The site on this amino-acid acetyltransferase from Planctomycetota poses a problem of mixed chemistry. A loop carrying histidine, glutamate and tyrosine lies beside strands and a helical stretch in which arginines mingle with nonpolar side chains. The binder, an antibody Fv, must cover the hydrophobic surface while accommodating charges of both signs.

The target sequence is: MPAGIQIRQATPSDAATIHALMRPYVMQRLLLARTEAEVIELTRHGFVAFLMDGEREGRLVGFSAVEIYSPKLAELQCLAVHHEYQGTGVGRALVRQCVERAKNLNVMEVMAISSSEKFLQGCGFEFSLPDQKKALFCQLRPRPKE

The starting Fv is: VH: EVQLVESGGGLIQPGGSLRLSCAASGFTFKNYAMSWVRQAPGKGLEWVSVIYIGGSTYYADSVKGRFTISRDNSKNTLYLQMSSLRAEDTAVYYCARNVLGALDYWGQGTMVTVSS VL: DIQMTQSPFTLSASVGDRVTITCRASQSIDNYLNWYQQKPGKAPKLLIYAASKLESGVPSRFSGSESGTDFTLTISSLQPEDFATYYCQQSFSPLLTFGQGTKVEIK

Structure prediction before any mutation:
């Protein structure tokens, strides 16, 4: 991760900027669309990466959240990094913070649903083994046509 | 103090090649995205290319396939390799430093003239 | 590509006038909009980033605002040194684009 980038817990005042960071990913269908109000709720369980401006906090460059469902399971959500800082380790650092939060809350597992499998495997995620539990989905609505 | 100094401009015939350099000092070069921007005589600014910190590169359609941006972080130097040059490539070429896409420092530019 | 349409192309004004320059993006760019000043024979200078944030050392008579895809640069009281060409530029896309420029001339 580049020098001069730091991570802190997100706050509701970050929501507009986080929403903007997510928008290119939503346009590429890599993240689900969310309202700003929904993003405000995500900040309760999320982290932002920011540039230092001298000794003070500068502009945000990344966000990720971790939803705690139960002591058994959390889910990594909404990883977004500004395109200038993609491929620099910012995303990995945000994921690490989210996993550490879940670990500190004694959650047994963190899951992810993502098309970025290799990146997440590099962050310590893995597919279930052949004789382990699987995630299964029941389609309730027809898949949108392209 | 942040300084960006372009070099390598000059007169070249159409179809020729030229390599521009931009020497950077006064900041940690590897931590910043860098852009080339050009300005034809009497015309507006035209963004040409960017190289992002992670190594990805992007080009304006007008130069795609003919120009290649690169950098050498050990030498604090940005490059623009130009080939298949055309008269419409005649411009002053600036290098500039990116911070979330804002170009906060610019060099003084180097002139490229493409003429028979 | 995101197109930036800037208006007017030329503006005549007197010292002390309030000057307004407009830039429209072809799609939503959030606040990823920057403004530059360029004087003849010189490199451009960043004035405003993130649509409304003043760059260090820029006089407070400059301000930026946004409404949807419309962005405005305002000079509250034009000074002699402000006669220059002004450009907007979007940075929402990895592909950056400039407006055509607005030349501010003495009346």
């Amino acid at each position: 991760m580049p020098a001069g980038i730091q991570i802190r817990q997100a706050t509701p005042s970050d929501a507009a900027t986080i929403h903007a960071l997510m928008r290119p990913y939503v346009m590429q269908r890599l993240l689900l669309a969310r309202t700003e109000a929904e993003v405000i709720e995500l900040t309760r369980h999320g982290f932002v990466a920011f540039l230092m401006d001298g000794e003070r906090e500068g502009r945000l460059v990344g966000f990720s959240a971790v939803e705690i469902y139960s002591p058994k399971l959390a889910e990594l959500q909404c990883l977004a990094v500004h395109h200038e800082y993609q491929g620099t380790g910012v995303g990995r650092a945000l994921v690490r913070q989210c996993v550490e939060r879940a670990k500190n809350l004694n959650v047994m597992e963190v899951m992810a649903i993502s098309s970025s499998e290799k990146f997440l495997q590099g962050c310590g995620f893995e597919f279930s083994l052949p004789d382990q539990k699987k995630a299964l989905f029941c389609q309730l609505r027809p898949r949108p046509k392209e | 103090e942040v300084q960006l100094v372009e070099s390598g401009g000059g007169l070249i015939q159409p179809g020729g090649s030229l390599r521009l350099s931009c020497a950077a000092s006064g900041f940690t070069f590897k931590n910043y995205a860098m852009s080339w921007v050009r300005q034809a005589p009497g015309k507006g600014l035209e963004w040409v290319s960017v190289i992002y910190i992670g190594g990805s590169t992007y080009y304006a359609d007008s130069v795609k396939g003919r120009f290649t941006i690169s950098r050498d972080n050990s030498k604090n130097t940005l490059y623009l390799q130009m080939s298949s040059l055309r008269a419409e490539d005649t411009a002053v070429y600036y290098c500039a430093r990116n911070v979330l896409g804002a170009l906060d420092y610019w060099g003084q530019g180097t002139m490229v003239t493409v003429s028979s | 590509d995101i197109q930036m349409t800037q208006s007017p192309f030329t503006l005549s004004a007197s010292v002390g006038d309030r000057v307004t320059i407009t830039c429209r993006a072809s799609q939503s760019i959030d606040n990823y909009l920057n403004w530059y000043q360029q004087k003849p024979g010189k490199a451009p200078k960043l004035l405003i980033y993130a649509a409304s944030k003043l760059e260090s050392g820029v006089p407070s008579r400059f301000s930026g605002s946004e409404s949807g895809t419309d962005f405005t640069l305002t000079i509250s009281s034009l000074q002699p040194e402000d006669f220059a060409t002004y450009y907007c530029q979007q940075s929402f896309s990895p592909l950056l684009t400039f407006g055509q420029g607005t030349k501010v001339e003495i009346k």

Residues are numbered sequentially along each chain. Antibody residues are marked heavy-chain or light-chain, and their contact partners belong to the target. All structures and binding effects described here are computed rather than measured. Each step edits the template, the best design up to that point.

## Step 1: Heavy-chain 98 and light-chain 30

Heavy-chain Asn98 to Arg, with light-chain Asp30 to Ser, has the predicted consequence of strengthened binding. In CDR-H3, Asn98 only grazes Glu84, whereas Arg98 lies against it and forms a salt bridge. In CDR-L1, Ser30 still touches Arg23 but gives up the aspartate's salt bridge to it and its contact with Ala20. Nearby, light-chain Tyr32 gains a hydrogen bond to the Ala20 backbone. The new ion pair plausibly helps, although neither edit is tested alone. Both enter the template.

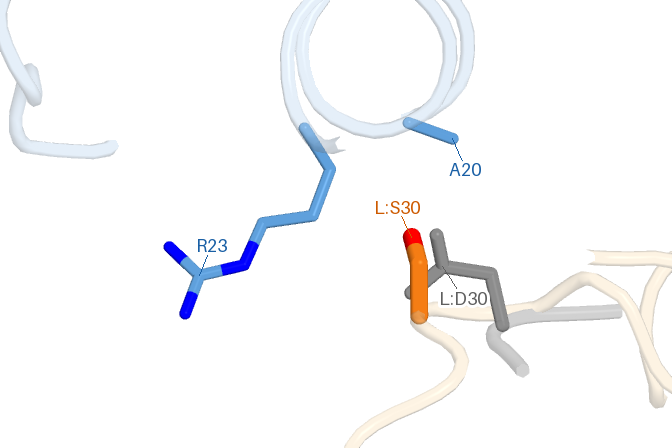
Light-chain Asp30 to Ser, with the old side chain in gray, the new one in orange and target Ala20 and Arg23 in blue. Here and below, any dashes link polar atoms that lie close in one sampled model; a bond that most other predictions lack is treated as absent in the text.

## Step 2: Heavy-chain 31 and 98

The model suggests that heavy-chain Asn31 to Asp and Arg98 to Gln together leave affinity lower than before. Asp31, in CDR-H1, rests on Pro2, which the asparagine only brushes. Gln98 hydrogen-bonds to Glu84 but, being neutral, cannot keep the salt bridge. This hints that the charge matters, though Asp31 may share the cost. Neither edit is kept.

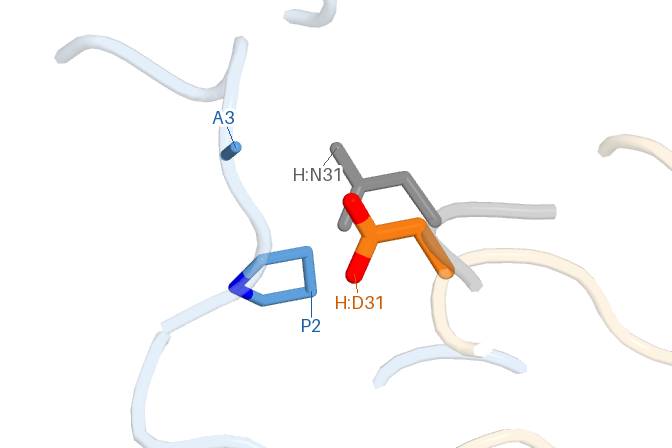
Heavy-chain Asn31 to Asp, beside target Pro2 and Ala3.

## Step 3: Heavy-chain 31

Introduced alone, heavy-chain Asn31 to Tyr gives a predicted affinity that is roughly conserved. The ring replaces glancing contacts with packing against Pro2, Ala3 and Gly4. A chain terminus is often mobile, which may explain why covering it earns so little. The template retains Asn31.

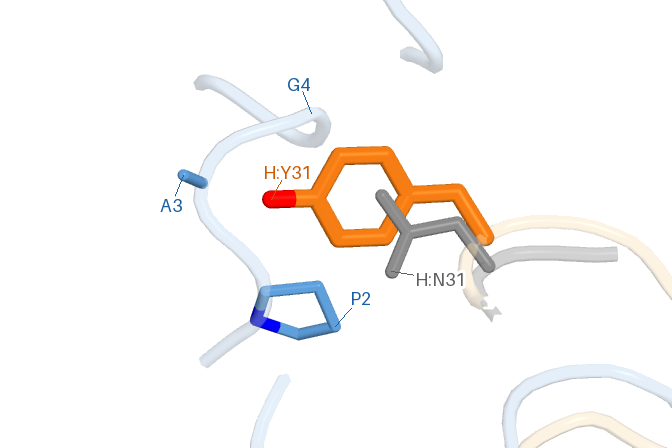
Heavy-chain Asn31 to Tyr, beside target Pro2, Ala3 and Gly4.

## Step 4: Heavy-chain 52 and light-chain 49

After heavy-chain Tyr52 to Trp and light-chain Tyr49 to Thr, modelled binding is far worse than that of the template. In CDR-H2, Tyr52 hydrogen-bonds to His83 and lies against both His83 and Glu84; tryptophan keeps only the Glu84 contact. In the framework, the short Thr49 scarcely reaches Arg59, on which the tyrosine rests. The pose shifts, and heavy-chain Ile53 leaves Tyr85 and Thr88. Either edit could be responsible, and both are dropped.

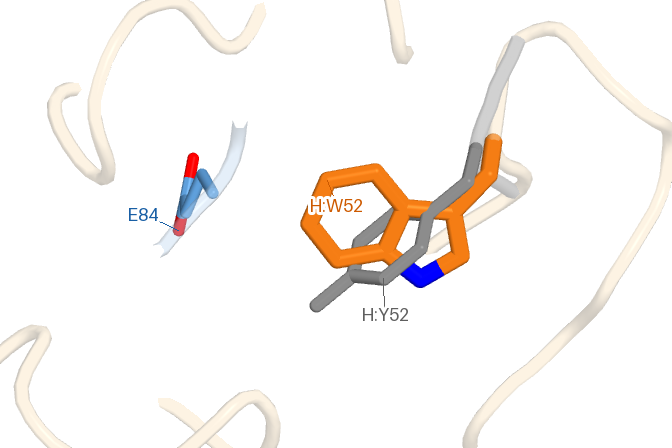
Heavy-chain Tyr52 to Trp near target Glu84, with the old binder superposed on the new pose.

## Step 5: Heavy-chain 99

The computed consequence of heavy-chain Val99 to Asp is weakened binding. Valine hydrogen-bonds to Arg59 through its backbone, while aspartate forms salt bridges with Arg56 and Arg59. However, heavy-chain Arg98 packs less closely on Glu84, light-chain Tyr32 loses its bond to Ala20, and light-chain Glu55 approaches the target's own Glu55, a like charge. The new ion pairs apparently do not repay these disturbances and the cost of stripping water from a carboxylate. Val99 stays.

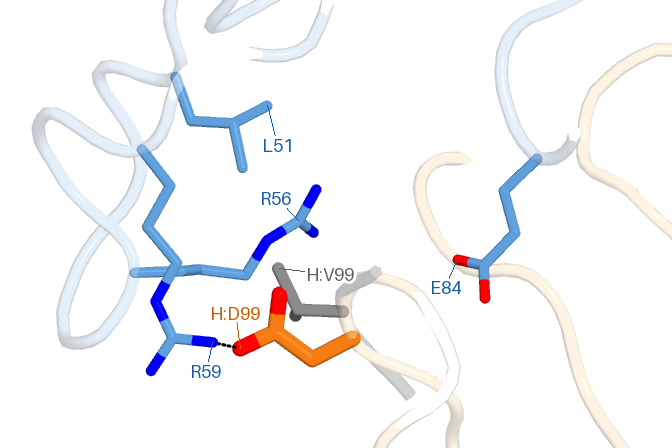
Heavy-chain Val99 to Asp, among target Leu51, Arg56, Arg59 and Glu84.

## Step 6: Light-chain 27 and 31

With light-chain Gln27 to Lys and Asn31 to Trp, both in CDR-L1, the model puts affinity much lower than before. Lys27 loses the glutamine's faint contact with Met27, and Trp31 settles against Ala20, which the asparagine only skims. These modest changes do not explain so large a loss. The pair is discarded.

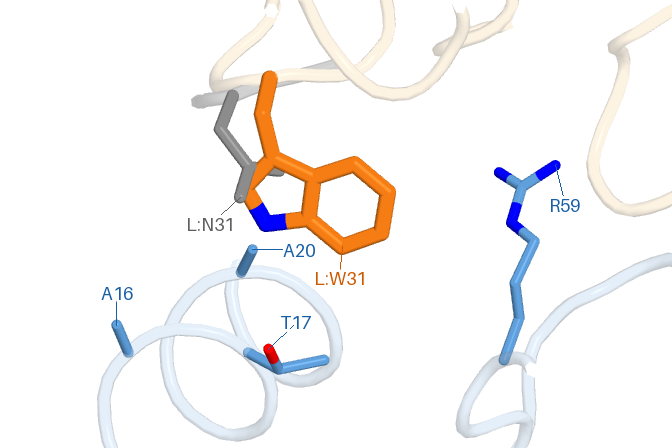
Light-chain Asn31 to Trp, near target Ala16, Thr17, Ala20 and Arg59.

## Step 7: Heavy-chain 100

Heavy-chain Leu100 to Phe gives a predicted affinity that is severely compromised. Leucine sits among Arg59, His82 and Tyr85, with its backbone bonded to Glu84. Phenylalanine keeps these contacts and adds Leu51, Leu60 and Val61, but two backbone hydrogen bonds disappear: heavy-chain Val99 to Arg59 and light-chain Phe92 to His83. The rigid ring may fit this hollow only by displacing its neighbors. The template keeps leucine.

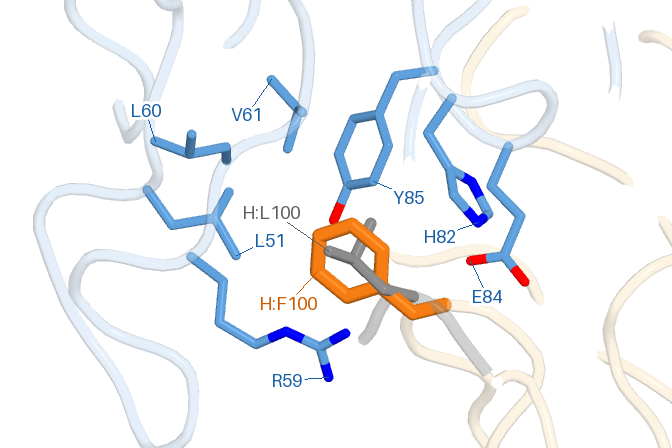
Heavy-chain Leu100 to Phe, among target Leu51, Arg59, Leu60, Val61, His82, Glu84 and Tyr85.

## Step 8: Light-chain 91

Following light-chain Ser91 to Phe, binding is predicted to be far poorer than the template's. This CDR-L3 serine makes only marginal contact with His83. The variant cannot be placed on the target with confidence, so its contacts are unknown; lack of room for a ring is one possible cause. Ser91 remains.

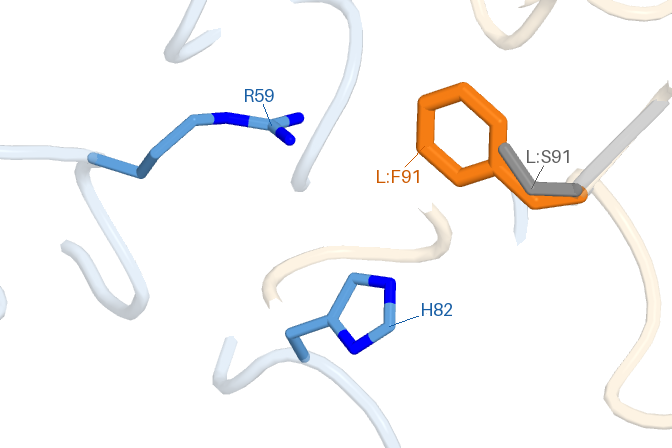
Light-chain Ser91 to Phe near target Arg59 and His82, with the variant superposed on the earlier design's pose.

## Step 9: Heavy-chain 53

Heavy-chain Ile53 to Arg results in greatly weakened binding in the model. Isoleucine lies against Tyr85 and Thr88, whereas arginine abandons them for a hydrogen bond to the Ala3 backbone. Heavy-chain Tyr52 loses His83, and heavy-chain Leu100 loses its backbone bond to Glu84. New light-chain salt bridges to Arg23 and Arg59 do not compensate. Compact nonpolar packing here seems to steady the hold on the whole loop, and Ile53 is retained.

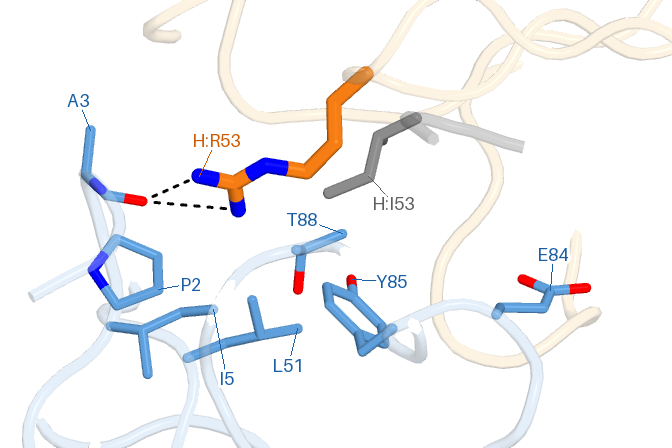
Heavy-chain Ile53 to Arg, with target Pro2, Ala3, Ile5, Leu51, Glu84, Tyr85 and Thr88.

## Step 10: Light-chain 32

The model suggests that light-chain Tyr32 to Gln lowers affinity. Tyrosine spans Ala20 and His82 and hydrogen-bonds to the Ala20 backbone. Glutamine hardly reaches either residue, probably because it lacks the ring that carries the hydroxyl out to its partner. The edit is not adopted.

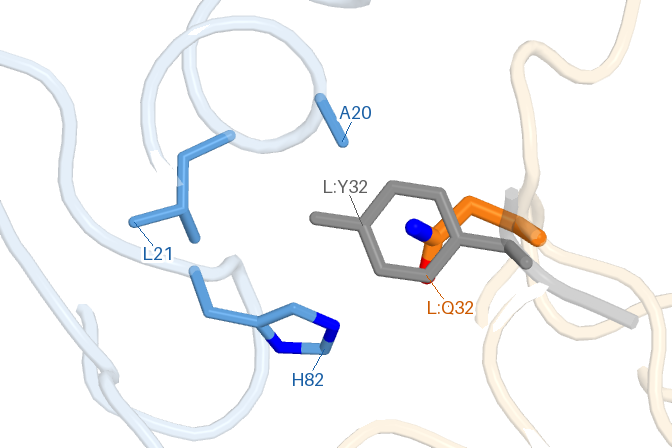
Light-chain Tyr32 to Gln, beside target Ala20, Leu21 and His82.

## Step 11: Heavy-chain 53 and 101

Introduced together, heavy-chain Ile53 to Pro and Gly101 to Leu sharply compromise the computed affinity. In the template, Ile53 covers Tyr85 and Thr88, and the Gly101 backbone bonds to Glu84. No reliable pose emerges for the variant. Proline could distort CDR-H2, or leucine could crowd the approach to Glu84, but their effects cannot be separated. Both are set aside.

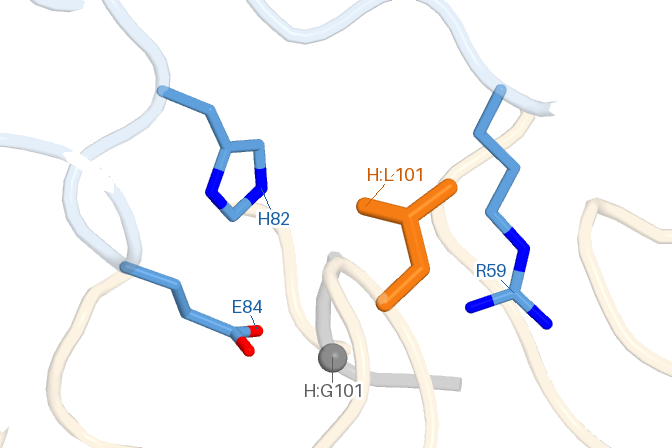
Heavy-chain Gly101 to Leu, near target Arg59, His82 and Glu84.

## Step 12: Heavy-chain 54

Predicted binding after heavy-chain Gly54 to Ala is better than that of the template. Glycine only grazes Thr88, while alanine rests on Gly87, although light-chain Phe92 loses its backbone bond to His83. A target glycine leaves its backbone accessible, and the added methyl group probably fills that space while restraining CDR-H2. Ala54 joins the template.

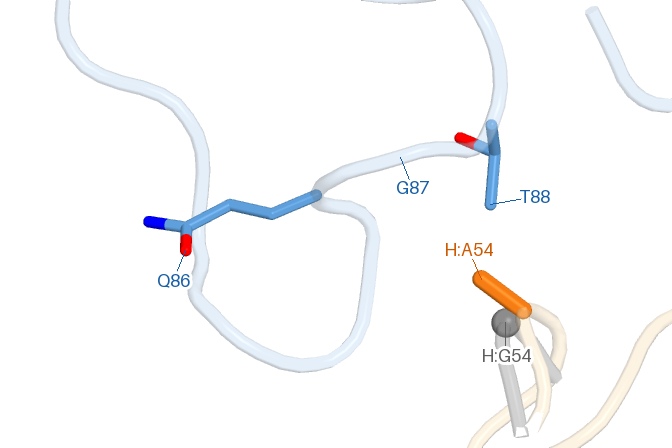
Heavy-chain Gly54 to Ala, beside target Gln86, Gly87 and Thr88.

## Step 13: Heavy-chain 31 on the updated template

The expected consequence of heavy-chain Asn31 to Tyr, now alongside Ala54, is essentially preserved binding. The ring covers Pro2 and Ala3, which asparagine touches only lightly. As in step 3, extra contact with the target's N-terminus brings no clear return, so Asn31 stays.

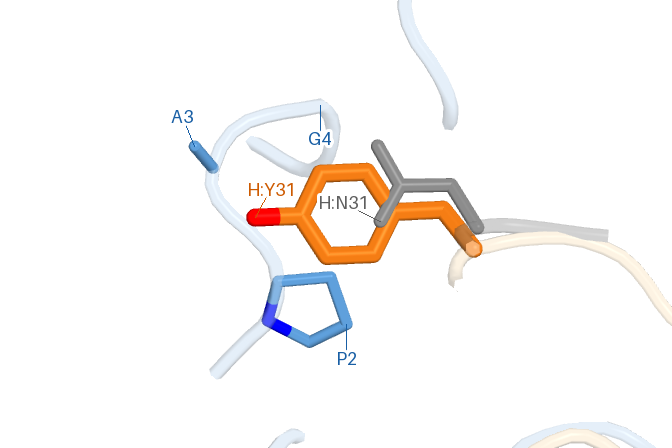
Heavy-chain Asn31 to Tyr in the updated template, beside target Pro2, Ala3 and Gly4.

## Step 14: Heavy-chain 99 and light-chain 92

According to the model, heavy-chain Val99 to Leu and light-chain Phe92 to Trp leave affinity higher than before. Leu99 keeps the valine's contact with Leu51 and its backbone bond to Arg59, and extends its packing to Arg59 and Tyr85. Trp92 covers Arg23, Pro24 and Met27, as phenylalanine does, with a broader ring. Heavy-chain Asn31 also gains a backbone bond to Tyr85, and heavy-chain Leu100 reaches Val61. Fuller nonpolar packing is a likely explanation, though the credit cannot be divided. Both edits are carried forward.

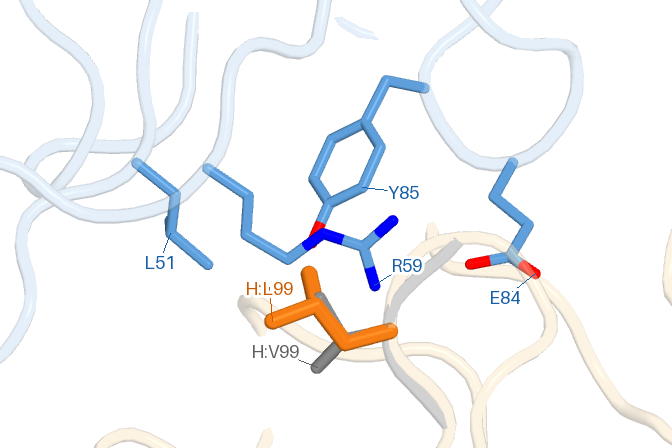
Heavy-chain Val99 to Leu, among target Leu51, Arg59, Glu84 and Tyr85.

## Step 15: Light-chain 32 on the updated template

Light-chain Tyr32 to Trp gives a modelled affinity that is badly compromised. Tyrosine now lies against Ala20 and Pro24, still bonded to the Ala20 backbone. Tryptophan instead meets Arg59, Val61, His82, Glu84 and Tyr85, largely the territory of heavy-chain Leu100, which loses Val61. Taken with the glutamine result, this suggests that the position needs tyrosine's particular combination of ring and hydroxyl. The template is unchanged.

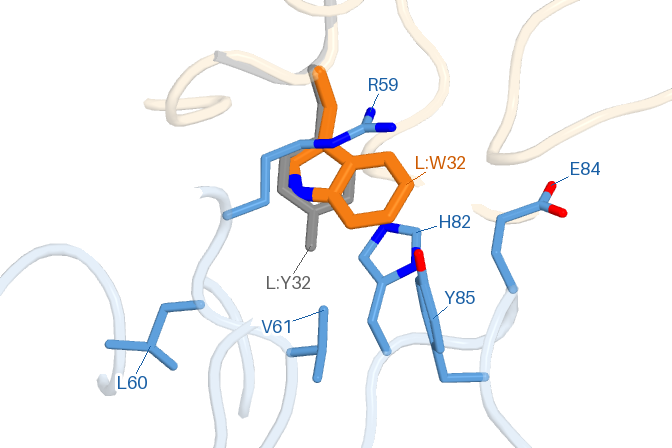
Light-chain Tyr32 to Trp, with the old binder superposed on the new pose, near target Arg59, Leu60, Val61, His82, Glu84 and Tyr85.

## What the site asks of a binder

The best design is the template from step 14, combining heavy-chain Ala54, Arg98 and Leu99 with light-chain Ser30 and Trp92. It is predicted to bind far better than the starting Fv, through a confidently modelled interface.

Its sequence is: VH: EVQLVESGGGLIQPGGSLRLSCAASGFTFKNYAMSWVRQAPGKGLEWVSVIYIAGSTYYADSVKGRFTISRDNSKNTLYLQMSSLRAEDTAVYYCARRLLGALDYWGQGTMVTVSS VL: DIQMTQSPFTLSASVGDRVTITCRASQSISNYLNWYQQKPGKAPKLLIYAASKLESGVPSRFSGSESGTDFTLTISSLQPEDFATYYCQQSWSPLLTFGQGTKVEIK

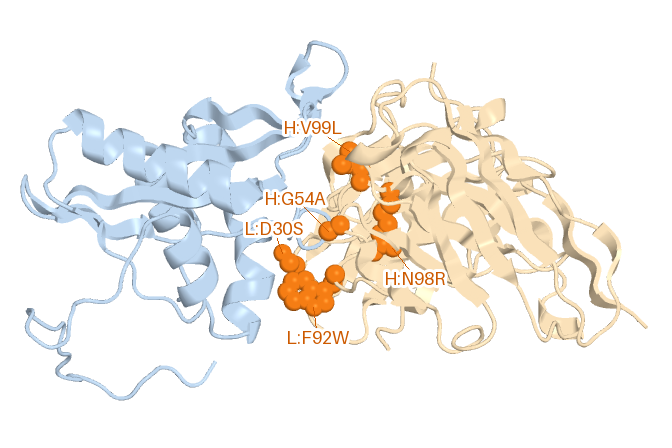
The final complex, with the target in pale blue, the binder in pale orange and side chains that differ from the start as orange spheres.

The predictions favor a binder centered on the loop from His82 to Thr88. Glu84 takes a positive charge from heavy-chain Arg98 and backbone hydrogen bonds from heavy-chain Leu100 and Gly101. Heavy-chain Tyr52 bonds to His83, while compact nonpolar side chains at heavy-chain 53 and 54 cover Tyr85, Thr88 and Gly87. Leucines at heavy-chain 99 and 100 suit the surface formed by Leu51, Arg59, Val61 and Tyr85. The helical patch is best served by tyrosine at light-chain 32 and an aromatic ring at light-chain 92.

The predictions argue against phenylalanine at heavy-chain 100 or light-chain 91, glutamine or tryptophan at light-chain 32, arginine at heavy-chain 53 and aspartate at heavy-chain 99. Covering the target's N-terminus offers little. Added contacts and salt bridges appear worthwhile only when the hold on the central loop and the helix survives them.